# A helical minibinder against the molybdopterin synthase sulfur carrier subunit

The starting design was an 83-residue helical minibinder set against the molybdopterin synthase sulfur carrier subunit from Oceanospirillales.

Target sequence: MKVLFFAQLRERLNCDSAELDIESPTLINTVREALIAQFPDHADLLKDGKALVAINQELINNEKATITAADEVAFFPPVTGG

Starting design: SLSPKEIRKIIINKVYEAVESDEPEEVAEEIKEYIKYMSKRELRKLIKFLSNLVRMLEEKGEFPEEGAKRIIEIVKMLVKMAQ

The two are predicted to dock like this:
Amino acid sequence: MKVLFFAQLRERLNCDSAELDIESPTLINTVREALIAQFPDHADLLKDGKALVAINQELINNEKATITAADEVAFFPPVTGG
Amino acid sequence: SLSPKEIRKIIINKVYEAVESDEPEEVAEEIKEYIKYMSKRELRKLIKFLSNLVRMLEEKGEFPEEGAKRIIEIVKMLVKMAQ
Repeated sequence: MKVLFFAQLRERLNCDSAELDIESPTLINTVREALIAQFPDHADLLKDGKALVAINQELINNEKATITAADEVAFFPPVTGG
Repeated sequence: SLSPKEIRKIIINKVYEAVESDEPEEVAEEIKEYIKYMSKRELRKLIKFLSNLVRMLEEKGEFPEEGAKRIIEIVKMLVKMAQ
């Protein structure tokens, strides 16, 4: 599964996207857990309550929302001073 | 030439840039140049996305008030261009 990163997430993670070894269909919270496992030093950016997620260009505020193989998944940072 | 999807990605990244920029008006002018290549339907979808982005960032309490104002001003500019 490929996920996209926007804005400062790209610089902090040093990539514009990541390939996750997880099967679809899956849940948003499962994708976050896989991202944190791949980027353990950045859990503080990727966890629920921090990075926002969009499925097919629609922001989703439900961690139990389902992601299918055809879906485009993107993560966006919070904008913080620190 | 860029696809609508690529233009949307560029604009979203520039919105985040404007929040942190020393010259946010210059970043806003750059956004206008990309908007000229969007259909009004695509522009209205972008406006909805950015409006929801502001709302969700404010709810998390980690978004500087000045940054929210800058994104809102960009959204107002885009609404005017969508008319």

All structures and outcomes here were computed, by predicting each complex and assessing its interface, and none was measured.

Helix 1 of the binder lay across the target's strand residues Phe6 and Phe76. Binder Ile12 touched both rings, while Arg8, Asn13 and Tyr16 hydrogen-bonded to the target backbone at Gln57, Ala7 and Pro77, respectively. From helix 3, binder Phe49, Leu53 and Met56 gathered around target Leu59, and binder Leu57 and Lys60 met target Leu52. The following loop reached target Lys50 and Val79.

Each step made one mutation in the template, meaning the best design up to that point.

## 1. Arginine 8 to phenylalanine

With arginine 8 changed to phenylalanine, predicted binding was better. In helix 1, the arginine had rested on target Gln57 and hydrogen-bonded to its backbone, whereas the ring kept only the packing. Binder Lys9 gained a salt bridge to target Glu72, and binder Val19 left target Val79. A flat, rigid side chain may suit Gln57 better than a flexible one. This design became the template.

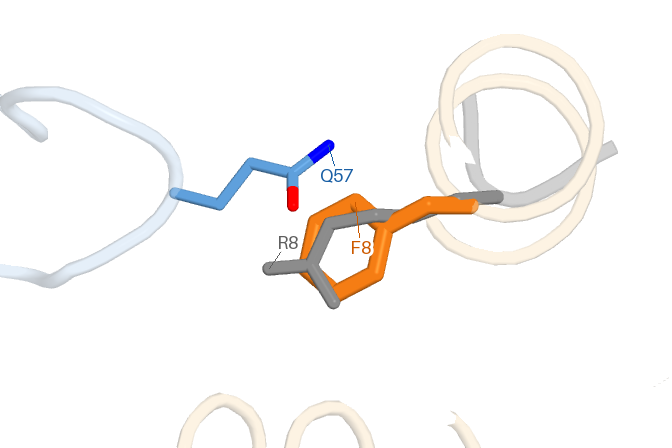
Arginine 8 to phenylalanine beside target Gln57, with the old side chain in gray, the new one in orange and target residues in blue. Only one of the repeated predictions is pictured each time, with dashes for its possible hydrogen bonds; the description keeps to bonds found in a majority of the models.

## 2. Tyrosine 16 to phenylalanine

Mutating tyrosine 16 to phenylalanine left a weaker predicted binder. The helix 1 ring still met target Ala7, Phe76 and Pro77, but it lost its contact with Val79 and its hydrogen bond to the Pro77 backbone. Since the two residues differ only by a hydroxyl, that group probably helped secure the ring against the target loop. The template kept Tyr16.

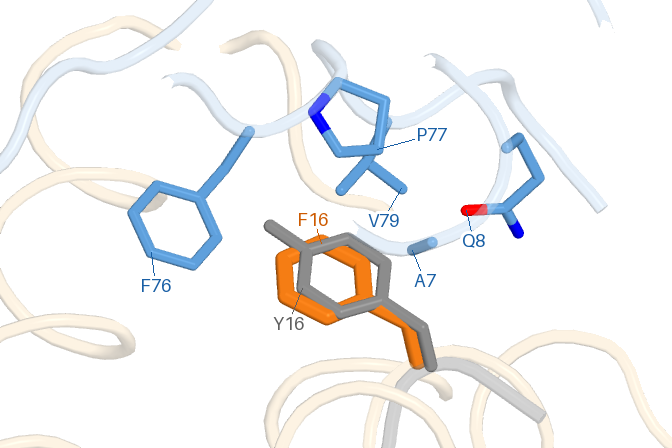
Tyrosine 16 to phenylalanine among target Ala7, Phe76, Pro77 and Val79.

## 3. Methionine 56 to asparagine

On changing methionine 56 to asparagine, computed affinity hardly moved. Methionine had reached from helix 3 to target Leu59 and Asn61, which the shorter, polar asparagine only grazed. That packing seemed dispensable, perhaps because other binder residues also covered Leu59. The mutation was not carried forward.

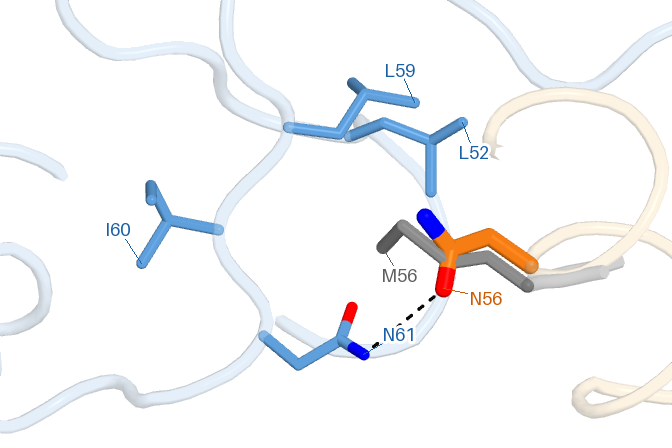
Methionine 56 to asparagine near target Leu52, Leu59, Ile60 and Asn61.

## 4. Glutamate 65 to tyrosine

The mutation of glutamate 65 to tyrosine had essentially no effect on modelled binding. In helix 4, the glutamate had only brushed target Thr80. Tyrosine lay against target Gly81, and binder Val19 regained target Val79, but the added contacts brought no evident benefit. The template stayed as it was.

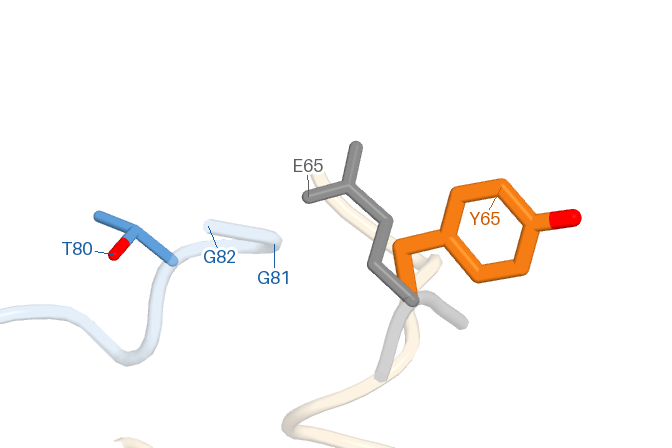
Glutamate 65 to tyrosine beside target Thr80, Gly81 and Gly82.

## 5. Tyrosine 16 to leucine

Changing tyrosine 16 to leucine gave a far worse predicted binder. Tyrosine had spanned target Ala7, Phe76, Pro77 and Val79, but with leucine the binder could not be placed reliably, so there were no new contacts to inspect. Losing the ring as well as the hydroxyl plausibly explained why this cost more than phenylalanine had. The mutation was dropped.

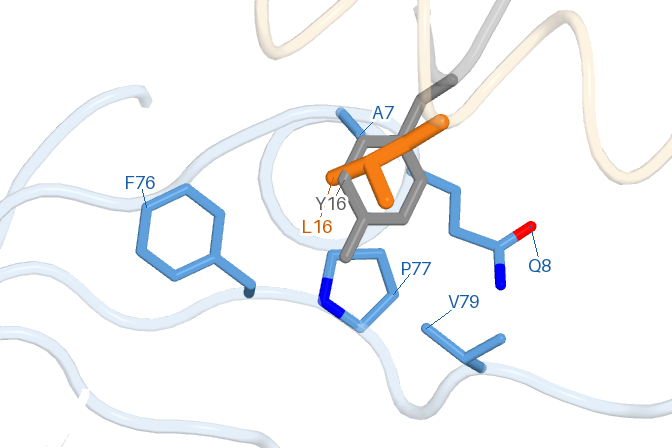
Tyrosine 16 to leucine with target Ala7, Phe76, Pro77 and Val79.

## 6. Isoleucine 12 to phenylalanine

Against the template, the isoleucine 12 to phenylalanine variant was predicted to bind much more weakly. Isoleucine had fitted from helix 1 against target Phe6 and Phe76, and the variant yielded no trustworthy arrangement of the complex. Aromatic rings often pack well together, but there may have been no room for another here. Ile12 stayed.

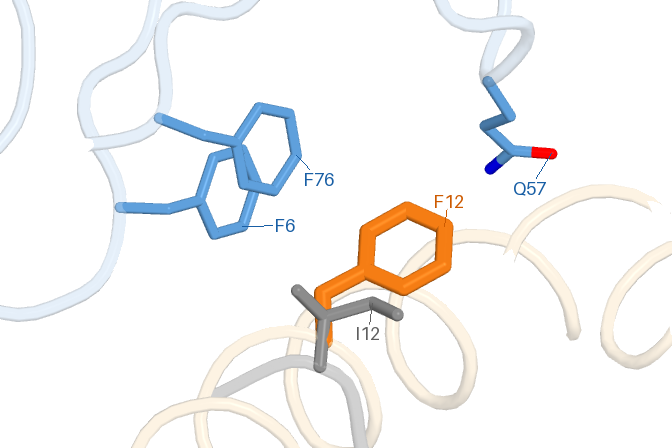
Isoleucine 12 to phenylalanine with target Phe6, Gln57 and Phe76.

## 7. Glutamate 65 to aspartate

With glutamate 65 changed to aspartate, predicted binding was about the same. Both acids merely skimmed target Thr80, although binder Lys45 picked up a contact with target Gln57. Together with the tyrosine result, this suggested that position 65 was a tolerant site at the rim of the interface. The template kept its glutamate.

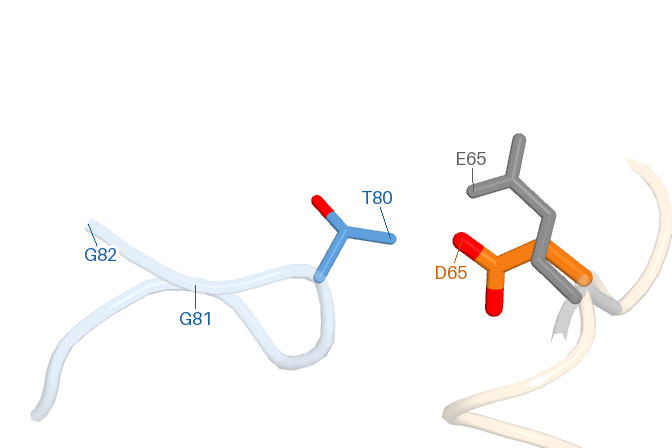
Glutamate 65 to aspartate beside target Thr80, Gly81 and Gly82.

## 8. Tyrosine 16 to isoleucine

Mutating tyrosine 16 to isoleucine left a far weaker binder in the predictions. As with leucine, no dependable binding geometry emerged. Hydrophobicity alone was apparently insufficient, since neither aliphatic residue offers tyrosine's broad face or a group that could hydrogen-bond to the backbone of target Pro77. Tyr16 was retained.

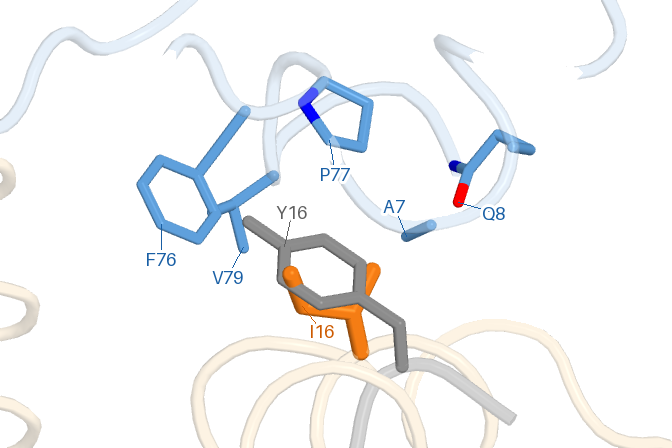
Tyrosine 16 to isoleucine with target Ala7, Phe76, Pro77 and Val79.

## 9. Phenylalanine 8 to leucine

On changing phenylalanine 8 to leucine, computed affinity moved downward. Both residues leaned on target Gln57, and binder Val19 even recovered target Val79, so the contacts did not explain the loss. One possibility is that a planar ring matches the glutamine's flat amide better than either leucine or arginine does. Phe8 remained in the template.

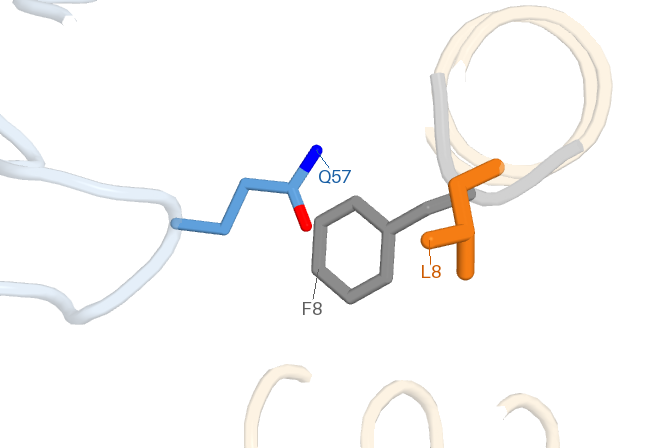
Phenylalanine 8 to leucine beside target Gln57.

## 10. Isoleucine 12 to lysine

The mutation of isoleucine 12 to lysine was highly unfavorable for modelled binding. The binder's placement became uncertain. In the template's arrangement, lysine would have brought a charge against target Phe6 and Phe76, where shedding its water would be costly. Taken with the phenylalanine result, this implied a need for both compact shape and nonpolar character. The mutation was discarded.

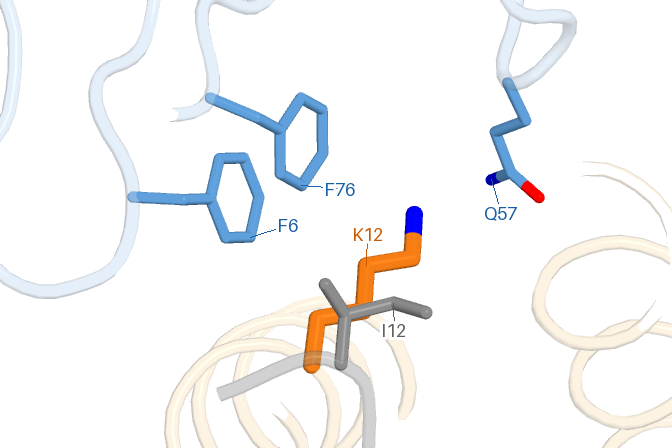
Isoleucine 12 to lysine with target Phe6, Gln57 and Phe76.

## 11. Glutamate 59 to aspartate

Changing glutamate 59 to aspartate made no real difference to predicted binding. The helix 3 glutamate had scarcely reached target Asn61, and aspartate, one carbon shorter, made no consistent contact with the target. There was probably little to lose. The template was unchanged.

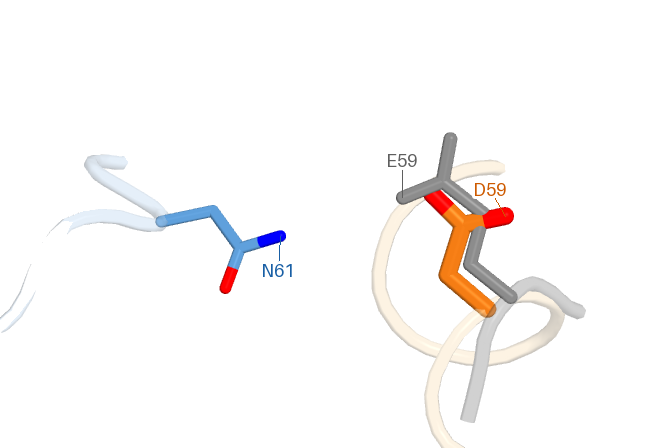
Glutamate 59 to aspartate near target Asn61.

## 12. Glycine 67 to isoleucine

Compared with the template, the glycine 67 to isoleucine variant had weaker predicted binding. In helix 4, glycine had made only glancing contact with target Val79, while isoleucine packed against it. The extra contact did not account for the decline, though a bulky, branched side chain might have hindered the target loop's close approach. Gly67 stayed.

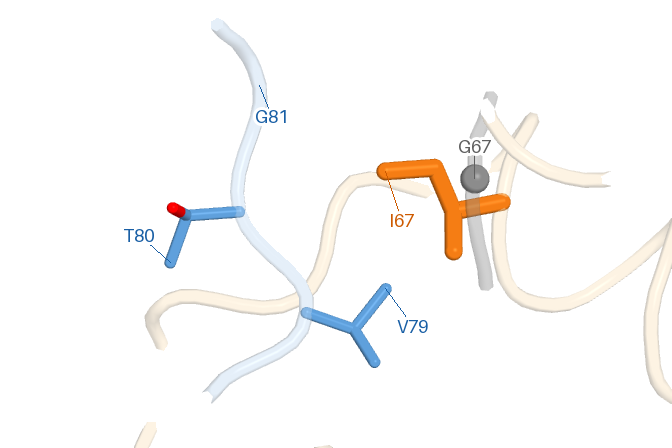
Glycine 67 to isoleucine beside target Val79, Thr80 and Gly81.

## 13. Lysine 5 to arginine

With lysine 5 changed to arginine, computed binding was largely unaffected. In this template the lysine, early in helix 1, only lightly touched target Gln57 and Glu72. Arginine formed a salt bridge with Glu72, but such pairs compete with water, which may be why it added so little. The mutation was not kept.

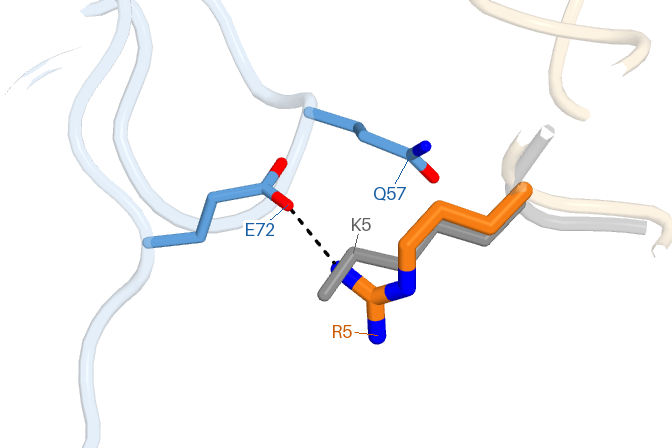
Lysine 5 to arginine near target Gln57 and Glu72.

## 14. Lysine 9 to aspartate

Mutating lysine 9 to aspartate left a stronger predicted binder. This helix 1 position kept its contact with target Phe6 and gave up its salt bridge to target Glu72. Elsewhere, binder Val19 settled on target Val79, and binder Lys45 on target Gln57. The local contacts did not explain the gain, but the short acid may have let the helices seat more favorably. The new template carried Phe8 and Asp9.

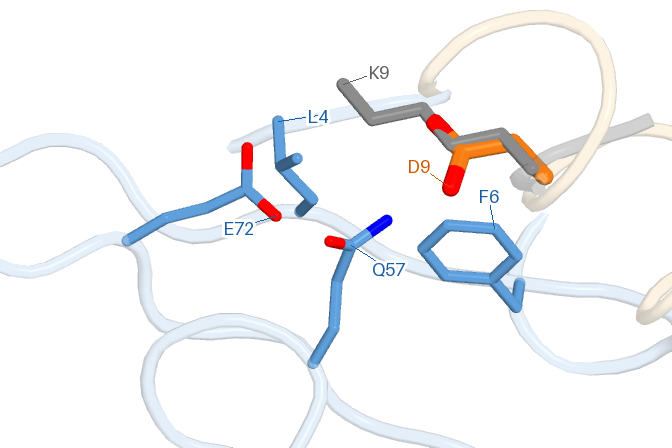
Lysine 9 to aspartate among target Leu4, Phe6, Gln57 and Glu72.

## 15. Aspartate 9 to isoleucine

On changing aspartate 9 to isoleucine, modelled affinity fell sharply. Isoleucine still touched target Phe6, but binder Lys45 lost both its hydrogen bond and its packing with target Gln57. All three residues seen at position 9 met Phe6, so that contact could not distinguish them. Their influence on the seating of the binder was a likelier cause. Asp9 was retained.

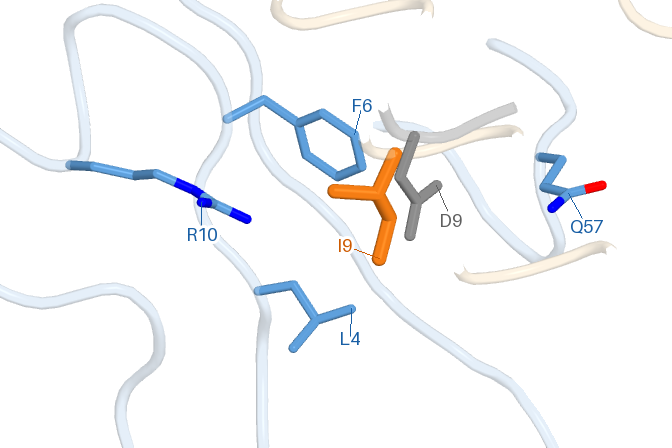
Aspartate 9 to isoleucine among target Leu4, Phe6, Arg10 and Gln57.

## 16. Glutamate 62 to methionine

The mutation of glutamate 62 to methionine had no appreciable effect on predicted binding. In this template the loop glutamate had no lasting hold on the target, whereas methionine lay along target Gly49, Lys50 and Pro78. Restraining such a flexible side chain may have offset the extra packing. Glu62 stayed.

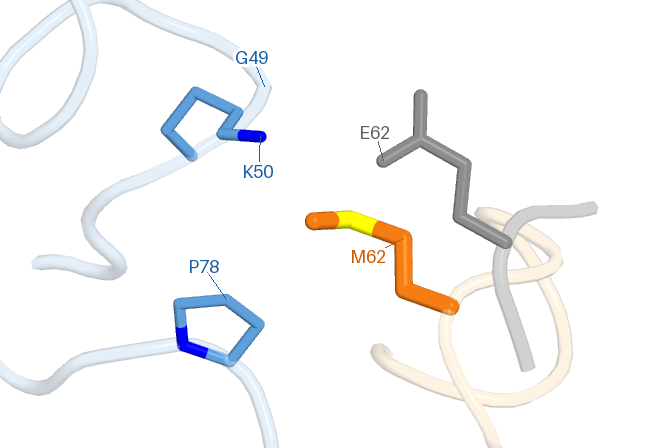
Glutamate 62 to methionine beside target Gly49, Lys50 and Pro78.

## 17. Phenylalanine 63 to isoleucine

Changing phenylalanine 63 to isoleucine gave a far better predicted binder. In the template, this loop phenylalanine no longer touched the target consistently, but isoleucine nestled against target Val79. Binder Leu57 and Ile71 left Val79, while binder Met56 and Lys60 gained contacts with target Leu52, and binder Glu62 with target Lys50. The smaller, branched residue seemed to let the loop and helix 3 fit the target more closely. The mutation was kept.

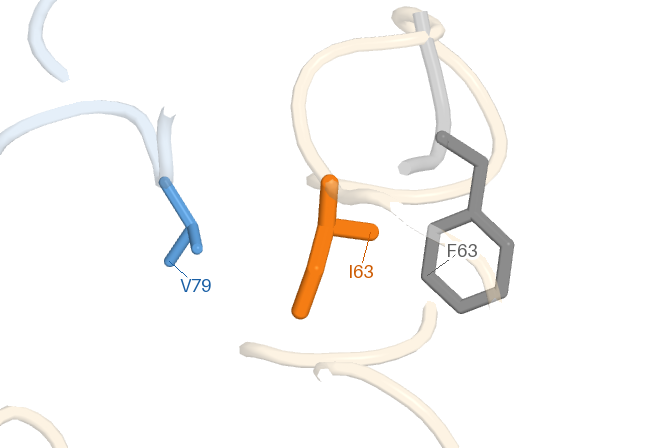
Phenylalanine 63 to isoleucine beside target Val79.

## The final design and what the target wants

The best design overall combined arginine 8 to phenylalanine, lysine 9 to aspartate and phenylalanine 63 to isoleucine. It was predicted to bind far better than the start, with a confidently modelled interface.

Final design: SLSPKEIFDIIINKVYEAVESDEPEEVAEEIKEYIKYMSKRELRKLIKFLSNLVRMLEEKGEIPEEGAKRIIEIVKMLVKMAQ

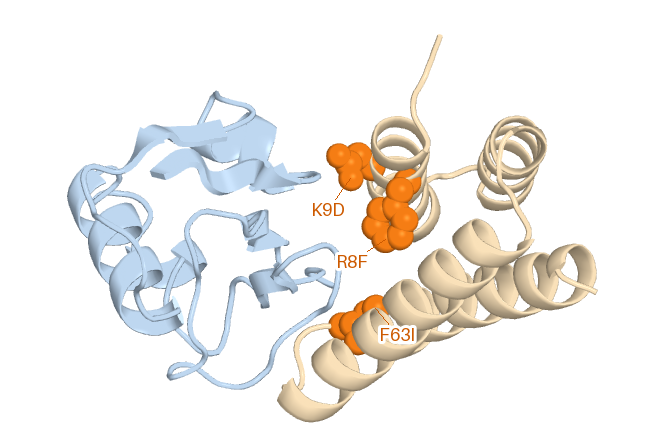
The whole final complex, with the target in pale blue, the binder in pale orange and the side chains that differ from the start as orange spheres.

The predictions favored a binder anchored by helix 1 on the target's Phe6 and Phe76 patch. That meant a compact, nonpolar isoleucine at binder position 12 and a tyrosine at 16, supplying both a ring and a hydrogen bond to the backbone of target Pro77. They also preferred phenylalanine at 8 against target Gln57, aspartate at 9 beside target Phe6, and isoleucine at 63 against target Val79. Binder Phe49 and Leu53 covered target Leu59, although neither was varied.

The predictions disfavored a ring or a lysine at binder position 12, aliphatic residues or loss of the hydroxyl at 16, leucine at 8, and isoleucine at 9 or 67. Positions 5, 56, 59, 62 and 65 tolerated the substitutions tried, and added contacts there brought no computed gain. Overall, the predictions favored side chains shaped to fit around target Phe6, Phe76 and Val79 over extra contacts at the rim.